User: What is the starting design, and how does it sit on its target?

Reply: It is a minibinder against a DUF559 domain-containing protein from Dietzia.

Target, possibly a single domain: MSRTALDLARWQHDPLKATMAIDAVCNITNTPVSEVQTYARTTKGLHDYQRAMGLLEHCDYRAGSPRETWLRLIIEDSPLPMPDLQVEISDSASSHIVTADLAYREEKVALHYDGEHHLDREQRDWDSNVTARLFDEGWLDLRITAGMLRDPQTLLRRIAEMLRRQGRTDV

Starting binder: MSEKTREIEEEFKSGLVAIIKDFLEKDIYEDAEKDRLFNKKLNALRDDFLRRLKEQEEAEEAAQ

Here is the predicted structure of the unmutated complex.
Amino acid sequence: MSRTALDLARWQHDPLKATMAIDAVCNITNTPVSEVQTYARTTKGLHDYQRAMGLLEHCDYRAGSPRETWLRLIIEDSPLPMPDLQVEISDSASSHIVTADLAYREEKVALHYDGEHHLDREQRDWDSNVTARLFDEGWLDLRITAGMLRDPQTLLRRIAEMLRRQGRTDV
Amino acid sequence: MSEKTREIEEEFKSGLVAIIKDFLEKDIYEDAEKDRLFNKKLNALRDDFLRRLKEQEEAEEAAQ
């Protein structure tokens, strides 16, 4: 799988799409990025090795969709602190509320890309009920749309404002 | 590794490449439904691959 991930990335001139390709292959095959890094280091004659190693520094196999990769990279390219990925959030009774795509645990700020939910009731994981339960536990959440990803400066300002509301002083 | 197992693995790799290239060639920024369809296709490919590997492994053990 490591070769397949790197081949797909090599075919993509756009670094965002190349990172999306690696994350997607690694996620579906449950392949840690460290395994791809080891493959790249031990493969003689790997084409464009320096580009491959540079891309891999920004990959994370826990990205459950290409839009999670996109959101993560927007934050990474900004002065904002990096959140954790795939954060399980529970109430005070240890009952699961939701798993956030990205979250700032100390500030209790959860970020998620919300796709269509009306096709499958079992996948209706982030609705107004979840937001209310998060609020009861001191969390703020932000539902991120495709349009918001296309305006990263406005998105980043909104995340910074939420972090400040939750007590962070260095944003 | 048997020739049949290699065929199953090569079909999985080809399917991954096809699905991912198709998604990345489209305008991925405009439509959340495309993202959901992409994930659905990948999950279906993985589930089929794992099922076929398990069936092939069982068939090879039964032949021993």

The binder has two helices joined by a loop. The first lies along target L8, W11 and A21, the loop reaches target W70 and R150, and the second meets target I28, P66 and R67. All structures and binding changes here are computed predictions, not observations.

User: The first round mutates the starting baseline with Y29F. What happens?

Reply: Binder Y29, in the loop, touches target L16, W70 and R150. Predicted binding is unchanged. Phenylalanine loses L16 but keeps the others, including a backbone hydrogen bond to R150, so the hydroxyl seems dispensable.

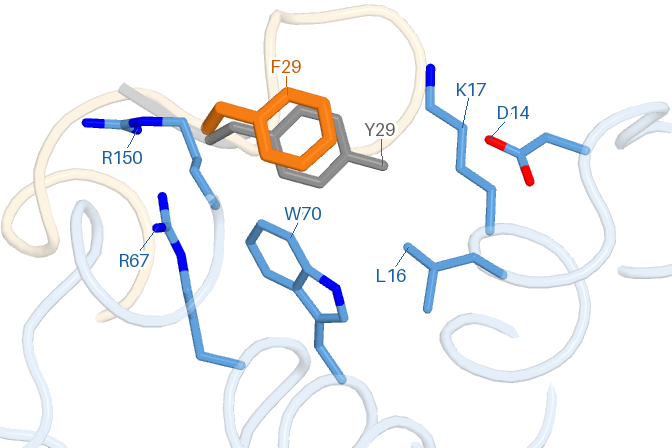
Y29F near target L16, W70 and R150, with the old side chain gray, the new one orange and target residues blue. Here and below, any dashes link polar atoms that lie close in one sampled model; the discussion ignores those that don't recur across predictions.

User: What about L16F in the first helix?

Reply: Binder L16 only grazes target M1, I28 and T29. Predicted affinity decreases sharply, and no reliable pose emerges. There may be too little room for a rigid ring.

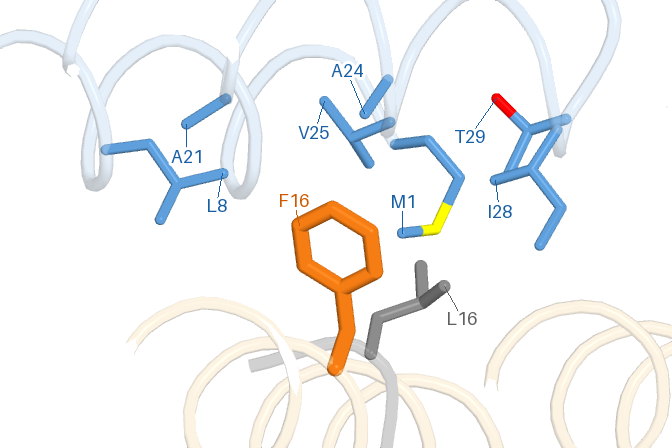
L16F near target M1, I28 and T29.

User: And I20W, one turn along?

Reply: Binder I20 rests against target L8 and A21. The mutation is predicted to impair binding severely, leaving the binder's placement uncertain. Tryptophan is probably too bulky where the helices approach closely.

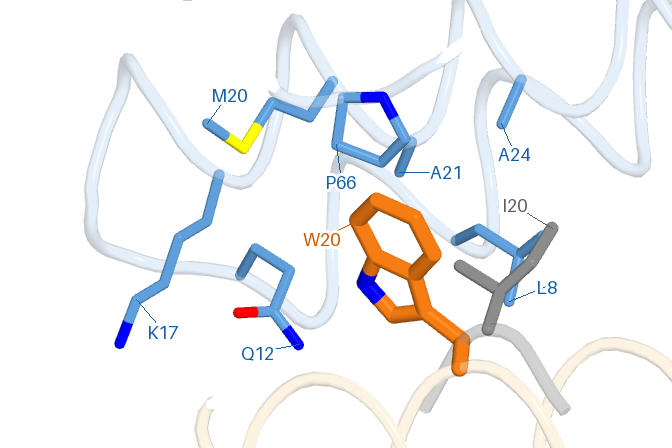
I20W near target L8 and A21.

User: What does D35R do?

Reply: Binder D35, in the second helix, forms a salt bridge with target R67. The mutant scores far below the baseline and has no dependable pose. A long, positive side chain plausibly crowds and repels R67.

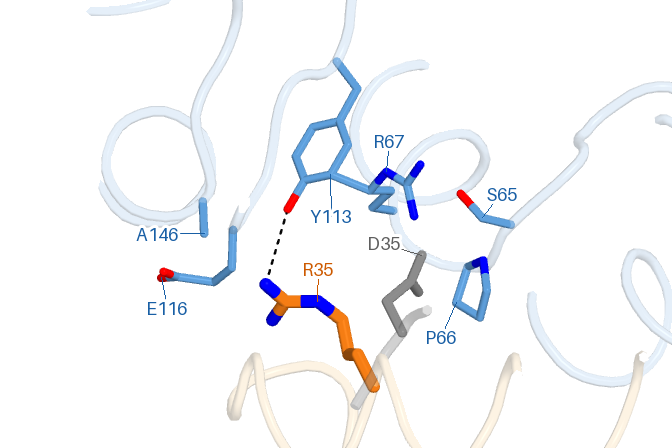
D35R near target P66 and R67.

User: How does K26D fare?

Reply: Binder K26 ends the first helix and just brushes target K17. Predicted affinity holds steady. Aspartate is equally distant, probably too far for its charge to matter.

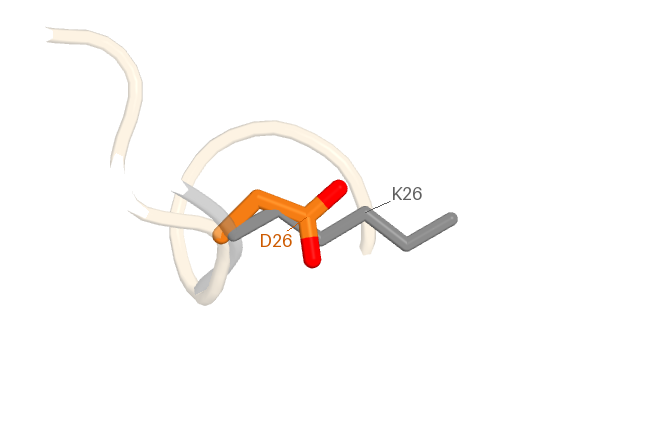
K26D, with no target residue near enough to draw.

User: Back in the loop, what about Y29W?

Reply: The binder's tyrosine lies against target L16, W70 and R150. Predicted binding stays about the same. Tryptophan keeps W70 and trades the others for target K17 and M20, suggesting that this site accommodates different aromatic rings.

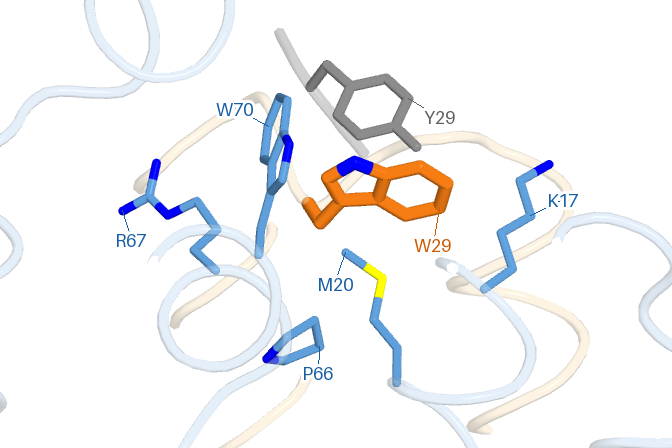
Y29W near target K17, M20 and W70, with the old binder overlaid on the new pose.

User: And R36N?

Reply: Binder R36, in the second helix, leans on target E116 and L119. The mutant scores level with the baseline. Asparagine hardly reaches either, so those contacts may add little, or a new hydrogen bond from binder D35 to target Y113 may compensate.

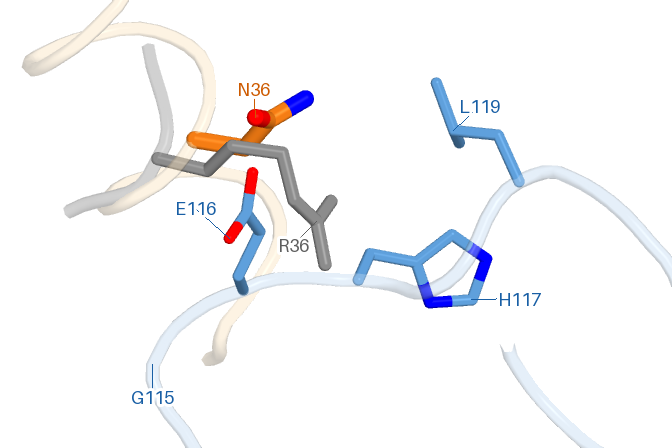
R36N near target E116 and L119.

User: What happens with L24R?

Reply: Binder L24, in the first helix, nestles among target Q12, K17, M20 and A21, with a backbone hydrogen bond to K17. Predicted affinity is much lower, with no trustworthy pose. Burying a charge in this largely nonpolar pocket, beside a lysine, is probably costly.

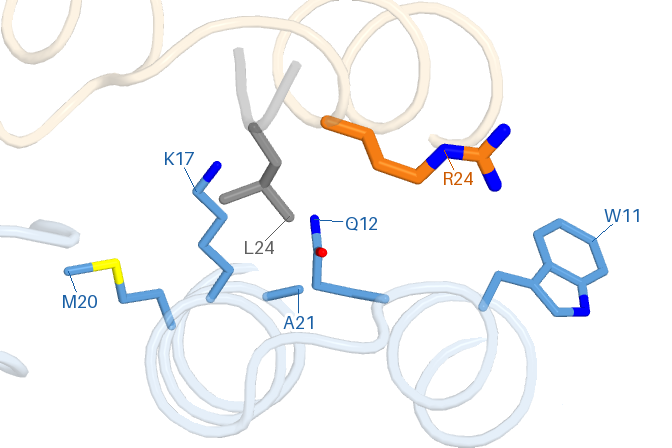
L24R near target Q12, K17, M20 and A21.

User: What about I20M?

Reply: The binder's isoleucine contacts target L8 and A21. Predicted binding is reduced. Methionine keeps both and adds target A24, so its contacts alone don't explain the loss. Together with the tryptophan result, this suggests that a compact, branched shape fits best.

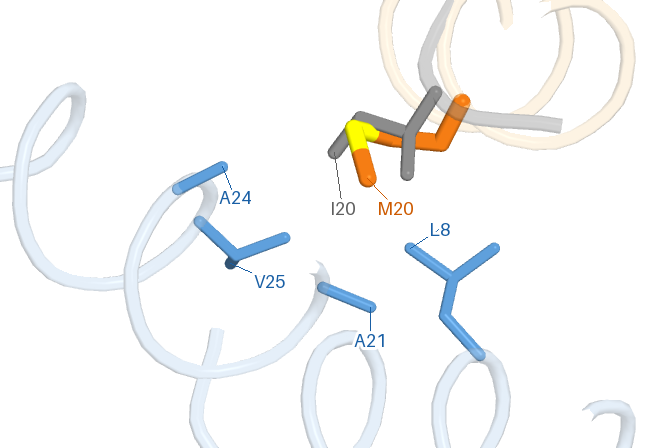
I20M near target L8, A21 and A24.

User: How does L42Y compare?

Reply: Binder L42, in the second helix, sits against target I28. Predicted affinity decreases steeply. Tyrosine also reaches target P66, but the pose moves: binder F38 leaves target A24, and binder F12 swaps target T29 for I28. The ring may wedge the binder out of position.

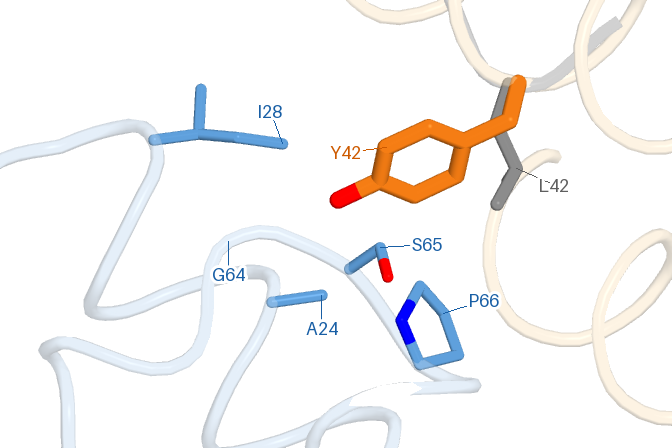
L42Y near target I28 and P66, with the old binder overlaid on the new pose.

User: And E57I?

Reply: Binder E57, late in the second helix, has no lasting contact with the target. Predicted binding is essentially unchanged. Isoleucine makes none either, presumably being too far from the interface.

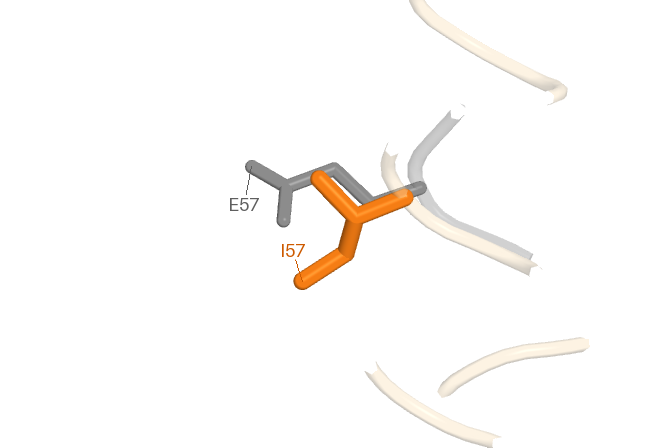
E57I, with no target residue within drawing range.

User: What does D35N do?

Reply: It removes the charge from the binder aspartate that pairs with target R67. Predicted affinity increases, and this becomes the baseline. Asparagine hydrogen-bonds to the R67 backbone. Loop contacts also change: binder D27 gains a salt bridge with target K17, while binder I28 loses its hold on target M20 and R67. A small, neutral amide may suit this spot better than either charged residue.

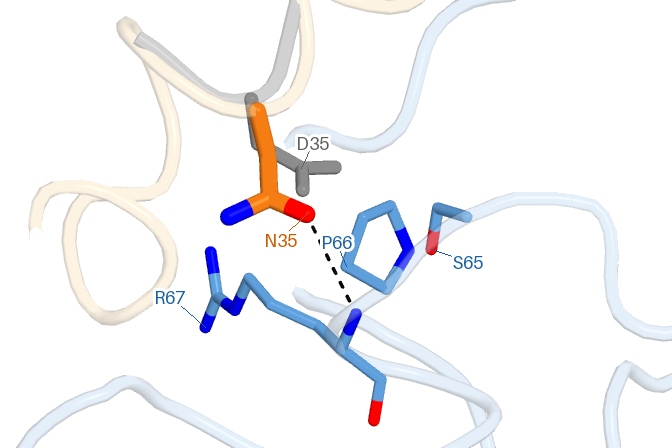
D35N near target S65, P66 and R67.

User: On that baseline, what about F38M?

Reply: Binder F38, in the second helix, covers target A24 and P66. The mutation is predicted to impair binding. Methionine retains only P66, so the broad ring is probably needed to span both.

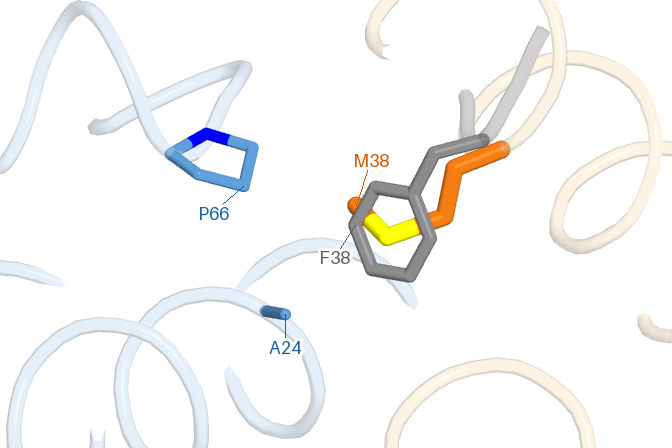
F38M near target A24 and P66.

User: And its neighbour, with N39M?

Reply: Binder N39 hydrogen-bonds to the backbone of target G64. The mutant scores above the baseline and replaces it. Methionine gives up that bond and lies along target G64 and S65. Covering this loop may be worth more than a hydrogen bond that competes with water.

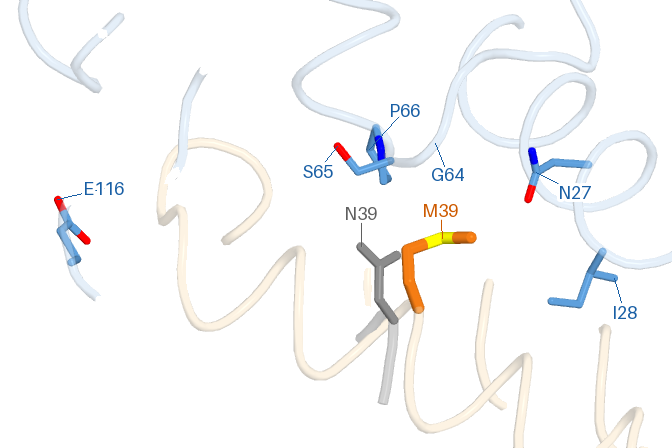
N39M near target G64 and S65.

User: How does N43Y fare?

Reply: Binder N43, a turn further along, skims target I28. Predicted affinity is about the same, so the baseline stays. Tyrosine settles against I28 and hydrogen-bonds to target N27, but these contacts may be too exposed to help.

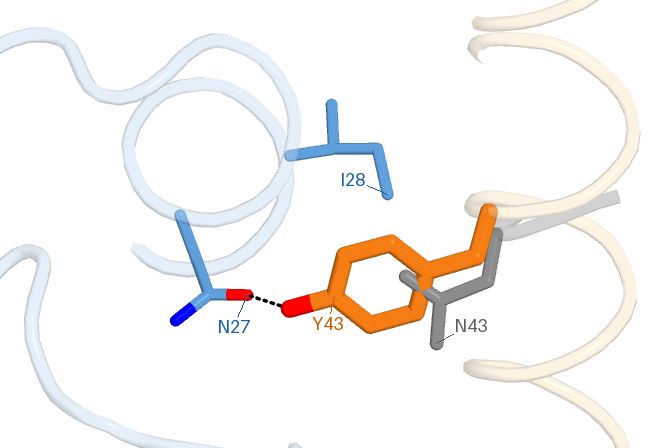
N43Y near target N27 and I28.

User: What about D31N?

Reply: Binder D31, in the loop, now only lightly touches target R67. Predicted affinity is lower. Asparagine is just as marginal, but binder D27 and Y29 lose their contacts with target K17. The aspartate may help shape the loop, or its charge may attract R67 from a distance.

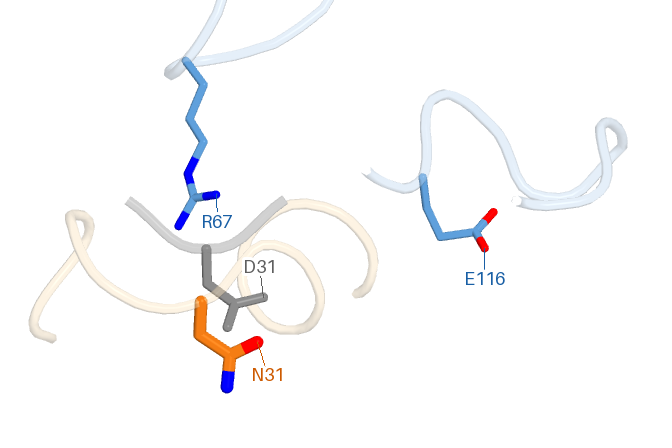
D31N near target R67 and E116.

User: Which design comes out best overall?

Reply: D35N+N39M, which has a confidently modelled interface and much higher predicted affinity than the start.

Final binder: MSEKTREIEEEFKSGLVAIIKDFLEKDIYEDAEKNRLFMKKLNALRDDFLRRLKEQEEAEEAAQ

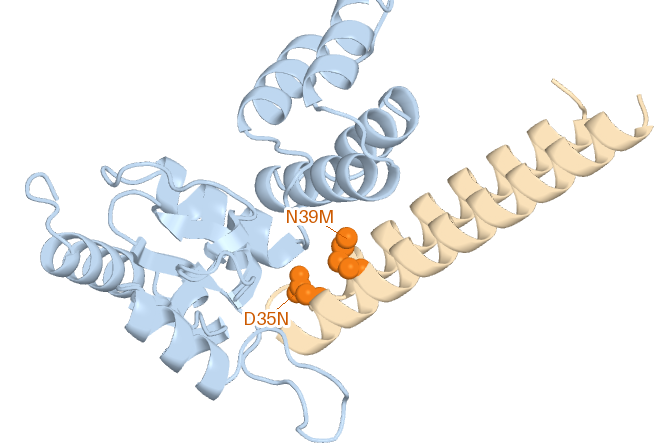
The final complex, with the target pale blue, the binder pale orange and the mutated side chains as orange spheres.

User: What does this target want from a binder?

Reply: The predictions favor a closely fitted, nonpolar core: binder I20 against target L8 and A21, binder L24 beside target M20, binder F38 across target A24 and P66, and leucines at binder positions 16 and 42.

Around that core, they favor a neutral amide at binder position 35 for the target R67 backbone, methionine at 39 over target G64 and S65, and aspartate at 31. All three aromatics tried at binder position 29 serve against target W70, and positions 26, 36, 43 and 57 tolerate the changes tried.

They disfavor bulky rings at binder positions 16, 20 and 42, methionine at 20 or 38, and arginine at 24 or 35.